# Mutations in a nanobody against a DUF7734 domain

The target was the DUF7734 domain-containing protein from an unclassified *Pseudanabaena*.

Target sequence: MVRGICQRLEEYSIKYPQEVLFVRLEADGHFDEVAIFKGFSSSLMHPTAFDPDMPVIPDDAKILEVDRAKAPYNPKVPEYIERNITWAQFKKKMAKAGIKI

Starting nanobody, numbered sequentially like the target: QVQLQESGGGLVQAGGSLRLSCAGSGRTDGILVTAWFRQAPGKEREFVSSILWYRGTTVYRDSVKGRFTIARDNAANAVYLQMNSLKPEDTAVYYCAALHFAEFKEYWGQGTQVTVSS

Here is the predicted structure of the unmutated complex.
Amino acid sequence: MVRGICQRLEEYSIKYPQEVLFVRLEADGHFDEVAIFKGFSSSLMHPTAFDPDMPVIPDDAKILEVDRAKAPYNPKVPEYIERNITWAQFKKKMAKAGIKI
Amino acid sequence: QVQLQESGGGLVQAGGSLRLSCAGSGRTDGILVTAWFRQAPGKEREFVSSILWYRGTTVYRDSVKGRFTIARDNAANAVYLQMNSLKPEDTAVYYCAALHFAEFKEYWGQGTQVTVSS
Repeated sequence: MVRGICQRLEEYSIKYPQEVLFVRLEADGHFDEVAIFKGFSSSLMHPTAFDPDMPVIPDDAKILEVDRAKAPYNPKVPEYIERNITWAQFKKKMAKAGIKI
Repeated sequence: QVQLQESGGGLVQAGGSLRLSCAGSGRTDGILVTAWFRQAPGKEREFVSSILWYRGTTVYRDSVKGRFTIARDNAANAVYLQMNSLKPEDTAVYYCAALHFAEFKEYWGQGTQVTVSS
């Protein structure tokens, strides 16, 4: 079974529970930013959008950038591991972590 | 836990202005985003505006863009919605909501009524 973008990012976040991912994307003609931590994803631009049967990041979304931050995350004093990672770069990171692309 | 309290609603003539406040208390240090939603009688709750705490990015529903402004006050743990050029279609109960980092838990206020008369 081919895993979707959202499931693969969530898999990464389970393997690295000390990290929070912030994913900037474009889908359905609008931009969103999604936080991912310990297998959970939440849209930051639509914070009450919830559908457990639908991924927060659609499979046809265009991933613009990914940030890696240290958990626990405090927006007043954030600690970033790596910022503005391209999707191509992050796919390589997931592959090195054993996550099938 | 986080508690949210809205204020600033009321009755106003079309073309007028109101400023809503959302005061947060409790464990507010982990709030990622604060948003305003509204619900008119007989309609579904709809997104109005949001602000991301860590980047300051603001998002607006198309129908309020240019008329409403969302802003935050980090020291007061508060978020404001300045509503200008109000129209009768803006009449609704306005709810403040916050997404907390821990467990991605959503917190909601009780709502404040905004009524715009012709």

All structures and binding outcomes here were computed, and none was measured.

## Y54P and F104Y

The first mutant changed the nanobody's Tyr54 in CDR2 and Phe104 in CDR3. Neither had known contacts, because the starting design could not be placed reliably on the target. With these mutations in place, predicted binding fell. The mutant's placement was also uncertain.

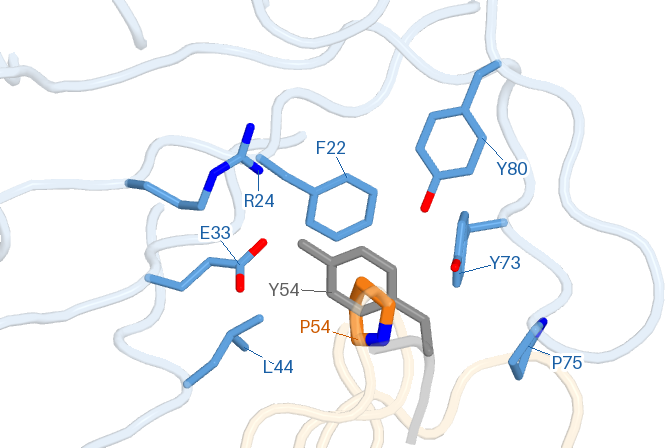
Y54P with target Tyr73, Pro75 and Tyr80, showing the old side chain in gray, the new in orange and target residues in blue. In every panel, a dashed line is a polar contact in that particular model; only those that persist from model to model count as bonds in the text.

## L52Q and F104M

Still without contacts to go on, the next mutant made Leu52 in CDR2 polar and Phe104 non-aromatic. On this prediction, the pair would make binding weaker. No dependable pose emerged to explain why.

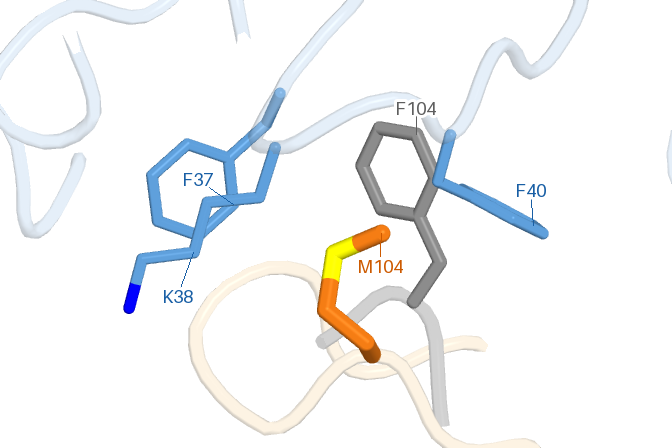
F104M with target Phe37, Lys38 and Phe40, the old binder overlaid on the new pose.

## L32Q and F104W

Here Leu32 in CDR1 became an amide and Phe104 a larger ring, their original partners being unknown. This variant was predicted to bind less strongly than the start, and its orientation remained unresolved.

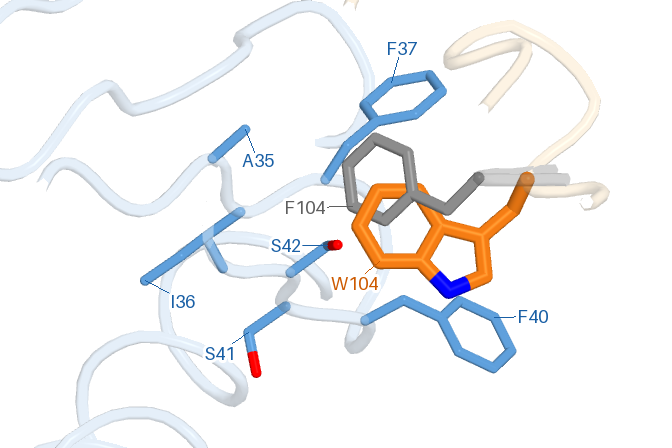
F104W with target Ala35, Phe37 and Phe40.

## V33I and T57Y

These mutations enlarged Val33 in CDR1 and Thr57 in CDR2, neither of which had established contacts. The model suggested that they left affinity lower than before. The added bulk yielded no credible complex.

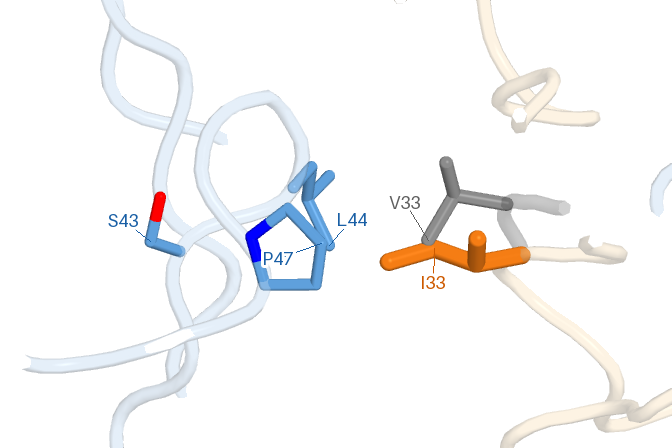
V33I with target Ser43, Leu44 and Pro47.

## D29E and I31Y

In CDR1, whose contacts were likewise undefined, Asp29 was lengthened and Ile31 made aromatic. With both in place, computed binding dropped, again without an interpretable pose. The starting design remained the running best.

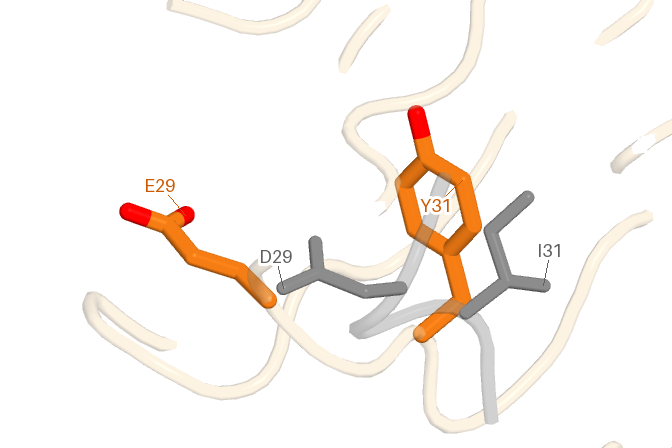
D29E and I31Y, with no target residue near enough to draw.

## D29E and Y54D

D29E was next paired with an acid in place of Tyr54, still on the unplaced starting design. On this prediction, the pair would make binding stronger, and the mutant became the running best.

A well-defined pose now appeared. Asp54 hydrogen-bonded to target Tyr73 and Tyr80 and rested against Pro75, while Glu29 only grazed target Tyr73, Asn74 and Pro75. A compact carboxylate suits tyrosine hydroxyls, so Y54D was the likelier contributor, although it was never tested alone.

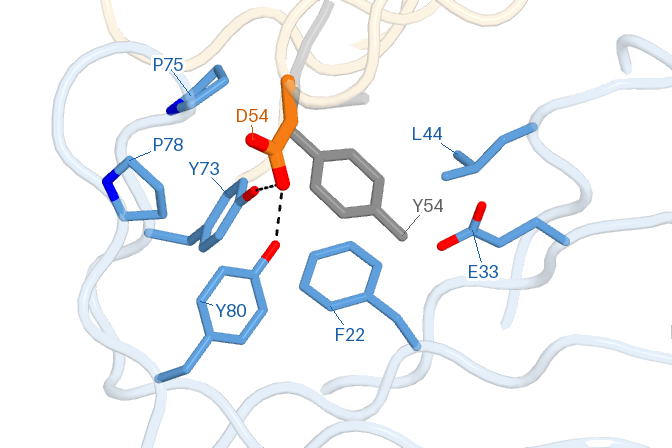
Y54D with target Tyr73, Pro75 and Tyr80.

## L52K and F104L

In the running best, Leu52 lay against target Leu44 and Met45, and Phe104 covered target Ala35, Ile36, Phe37, Phe40, Ser41 and Ser42. The L52K and F104L variant was expected to bind far less strongly. The defined pose was lost, perhaps because a charge met nonpolar side chains while a broad aromatic contact shrank.

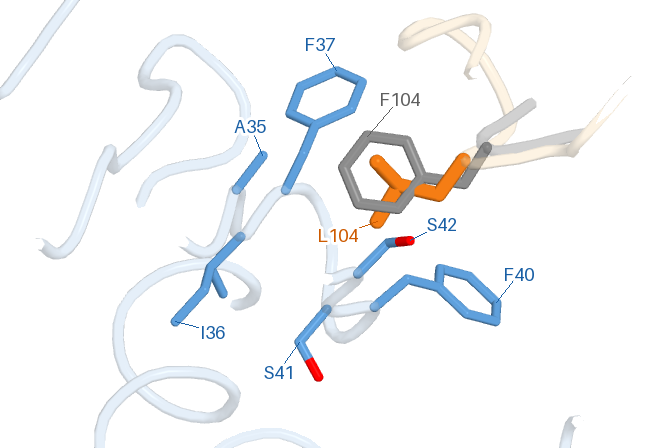
F104L with target Ala35, Phe37 and Phe40.

## E29V and F104L

The Phe104 ring was again exchanged for leucine, this time alongside valine at Glu29, which skimmed target Tyr73 to Pro75. The model suggested that this left affinity much lower than before, with no trustworthy pose. Both large losses shared F104L, implicating the ring without excluding the accompanying mutations.

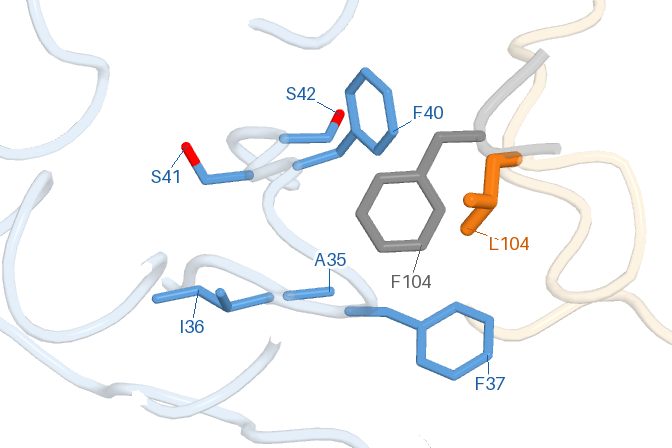
F104L with target Ile36, Phe37, Phe40 and Ser42.

## F101M and F104N

This mutant removed the CDR3 rings of Phe104 and Phe101, the latter having touched target Val20, Phe37, Ala71, Pro72 and Tyr73. With these mutations in place, predicted binding fell, and the placement became doubtful. A small, polar asparagine seemed a poor match for the target's phenylalanines, though methionine's share was unknown.

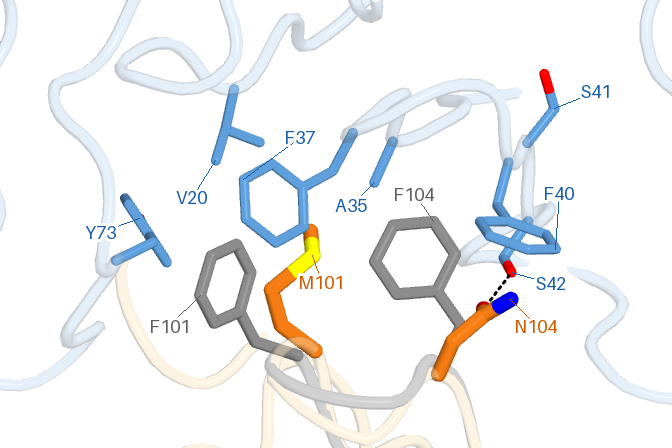
F101M and F104N with target Val20, Phe37, Phe40 and Tyr73.

## L52D and L99N

Polar residues replaced Leu52, beside target Leu44 and Met45, and Leu99 in CDR3, which brushed target Ser42 to Leu44. On this prediction, the mutations would make binding much weaker. No reliable pose survived, plausibly because polar groups shed water at a cost that the target's Leu44 could not repay.

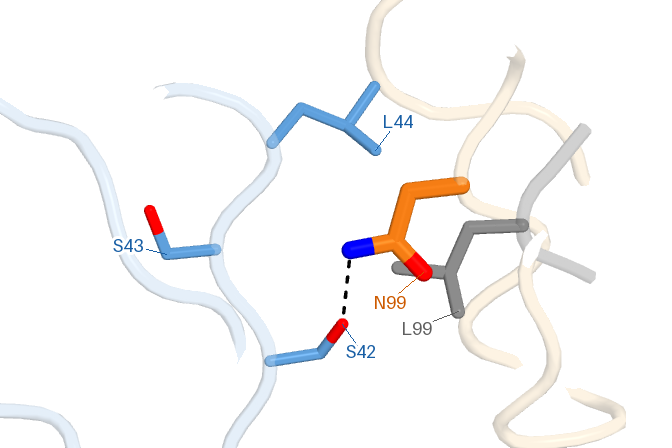
L99N with target Ser42, Ser43 and Leu44.

## V33A and D54A

Alanines replaced Val33, in faint contact with target Leu44, and Asp54, the partner of target Tyr73 and Tyr80. This variant was predicted to bind far less strongly, and it could not be positioned with confidence. Alanine's methyl group cannot accept hydrogen bonds, making position 54 the more obvious suspect.

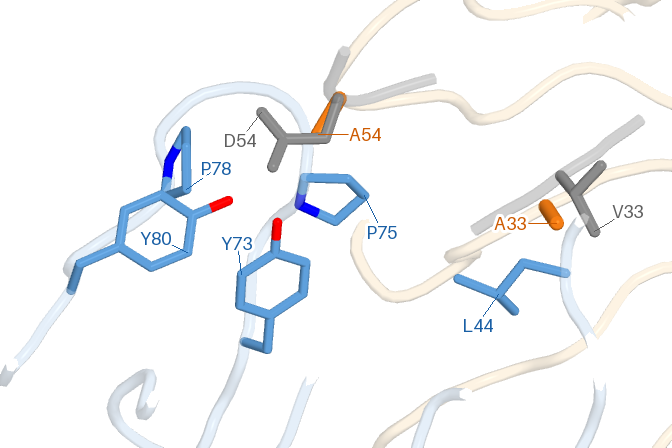
V33A and D54A with target Leu44, Tyr73 and Tyr80.

## L32F and L99F

Leu32 sat among target Phe22, Leu44 and Tyr73, and Leu99 lightly met target Ser42 to Leu44. Both became phenylalanine. The model suggested that this left affinity far lower than before. The pose became uncertain, possibly because rigid rings crowded spaces that had accommodated leucine.

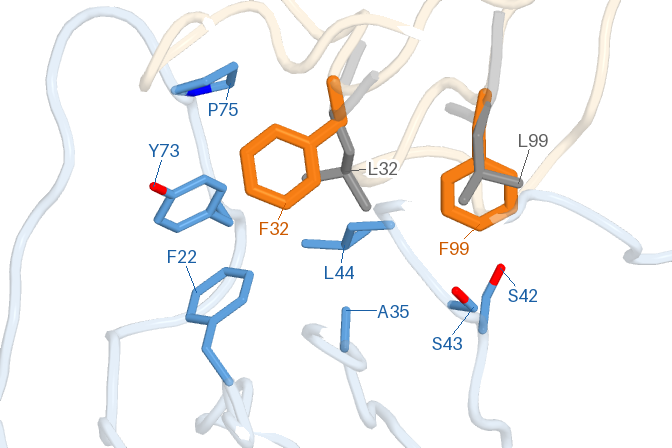
L32F and L99F with target Phe22, Ser42, Leu44 and Tyr73.

## L52S and D54M

These mutations altered Leu52, against target Leu44 and Met45, and Asp54, bonded to the target's tyrosines. With both in place, computed binding fell steeply and no clear pose remained. Serine offered little nonpolar surface and methionine no carboxylate, so either could have been responsible.

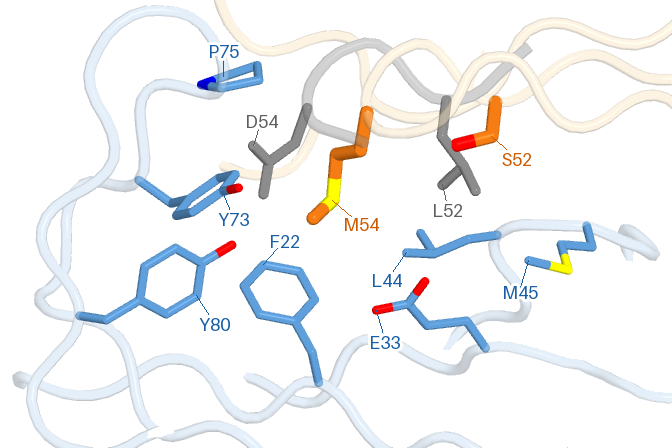
L52S and D54M with target Leu44, Met45, Tyr73 and Tyr80.

## D54L and F101V

Aliphatic residues replaced the hydrogen-bonding Asp54 and Phe101, which lay by target Val20, Phe37 and Tyr73. On this prediction, they would make binding far weaker. The complex was again ill-defined. Leucine resembles aspartate in shape but lacks its oxygens, and valine may have been too short.

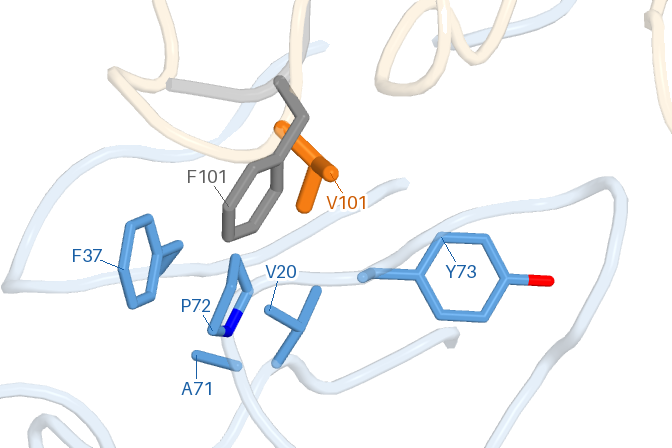
F101V with target Val20, Phe37 and Tyr73.

## L52R and R55L

Arg55 in CDR2 formed a salt bridge with target Glu33, close to the similarly charged target Arg24 and Arg83. This mutant neutralized it and put arginine at Leu52, beside target Leu44 and Met45. The variant was expected to bind less strongly, and its pose was unreliable. Any relief from repulsion was perhaps outweighed by the missing salt bridge or the charge at position 52.

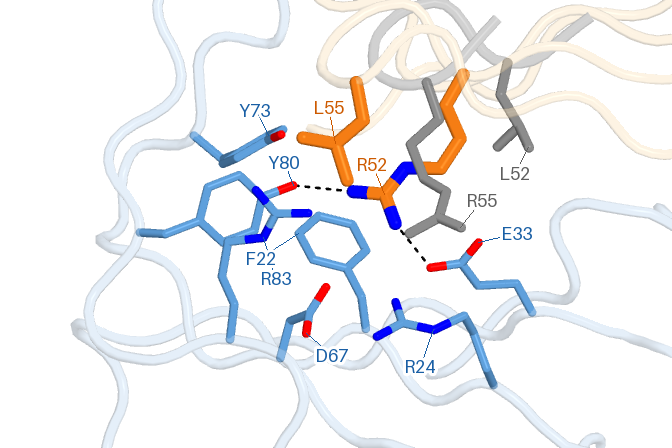
L52R and R55L with target Arg24, Glu33 and Arg83.

## V33T and L52I

Val33, just reaching target Leu44, gained a hydroxyl, while Leu52, against target Leu44 and Met45, became its isomer. The model suggested that these mutations left affinity far higher than before, and both passed into the running best.

Thr33 hydrogen-bonded to the backbone of target Leu44 and nestled against that residue and Pro47. Ile52 retained only the Leu44 contact. Elsewhere in the nanobody, Ser50 gained a hydrogen bond to the target's Met45 backbone, Leu99 settled against target Ser42, Phe47 shifted from target Pro47 to His46, and Thr57 left target Met45. Threonine may have helped by adding a bond that valine, isoleucine and alanine side chains cannot make, though the two mutations were not separated.

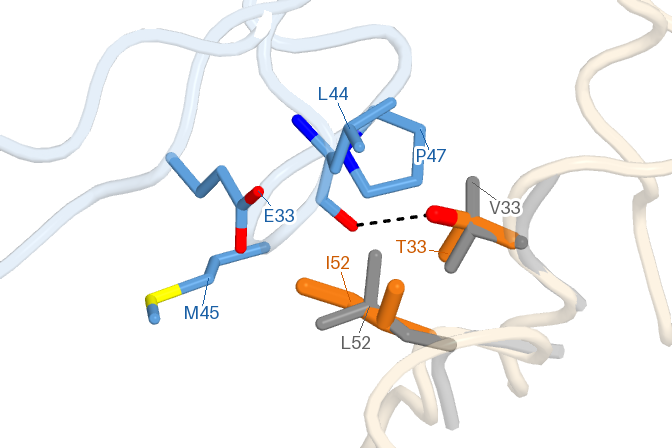
V33T and L52I with target Leu44, Met45 and Pro47.

## R55K and F101L

Lysine replaced Arg55, the partner of target Glu33, and leucine replaced Phe101, which now touched target Val20, Phe37, Pro72 and Tyr73. With these mutations in place, predicted binding rose, and both were kept.

Lys55 preserved the salt bridge and added a hydrogen bond to target Tyr80, though it stayed near target Arg24 and Arg83. Leu101 kept the old contacts except Pro72. The nanobody's Thr57 regained target Met45, its framework Asn74 met target Lys76, and its Phe47 left target His46. The added hydrogen bond could explain the gain, but neither mutation was isolated.

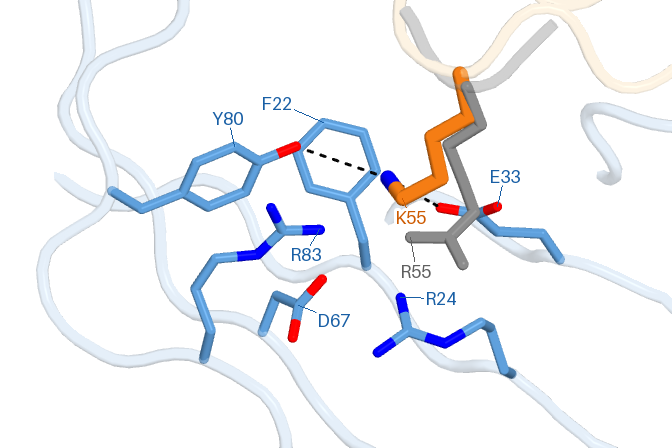
R55K with target Arg24, Glu33, Tyr80 and Arg83.

## The resulting design and the target's preferences

The best design overall carried D29E, V33T, L52I, Y54D, R55K and F101L. It had a confidently modelled interface and was predicted to bind far better than the start.

Final sequence: QVQLQESGGGLVQAGGSLRLSCAGSGRTEGILTTAWFRQAPGKEREFVSSIIWDKGTTVYRDSVKGRFTIARDNAANAVYLQMNSLKPEDTAVYYCAALHLAEFKEYWGQGTQVTVSS

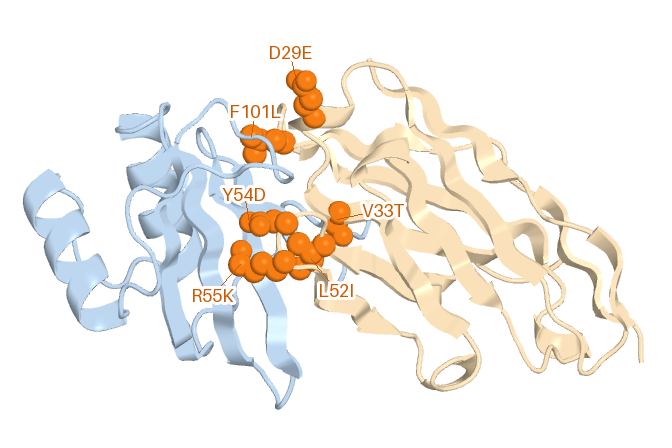
The final complex, with the target pale blue, the nanobody pale orange and the side chains differing from the start as orange spheres.

Because mutations came in pairs, preferences at single positions remain inferences. For nonpolar contacts, the predictions favored phenylalanine at nanobody position 104, over the target surface around Phe37 and Phe40. They favored leucine at 101 against target Val20, Phe37 and Tyr73, leucines at 32 and 99, and isoleucine or leucine at 52 against target Leu44.

For polar contacts, they favored small hydroxyl residues, Thr33 and Ser50, at the backbone of target Leu44 and Met45. Aspartate at 54 suited target Tyr73 and Tyr80, and lysine at 55 suited target Glu33 and Tyr80. At the periphery, the nanobody's Asn74 and Asn77 hydrogen-bonded to target Lys76.

The predictions disfavored mutants that replaced Phe104, put polar or charged residues at 52, made 54 or 55 nonpolar, or introduced rings at both 32 and 99.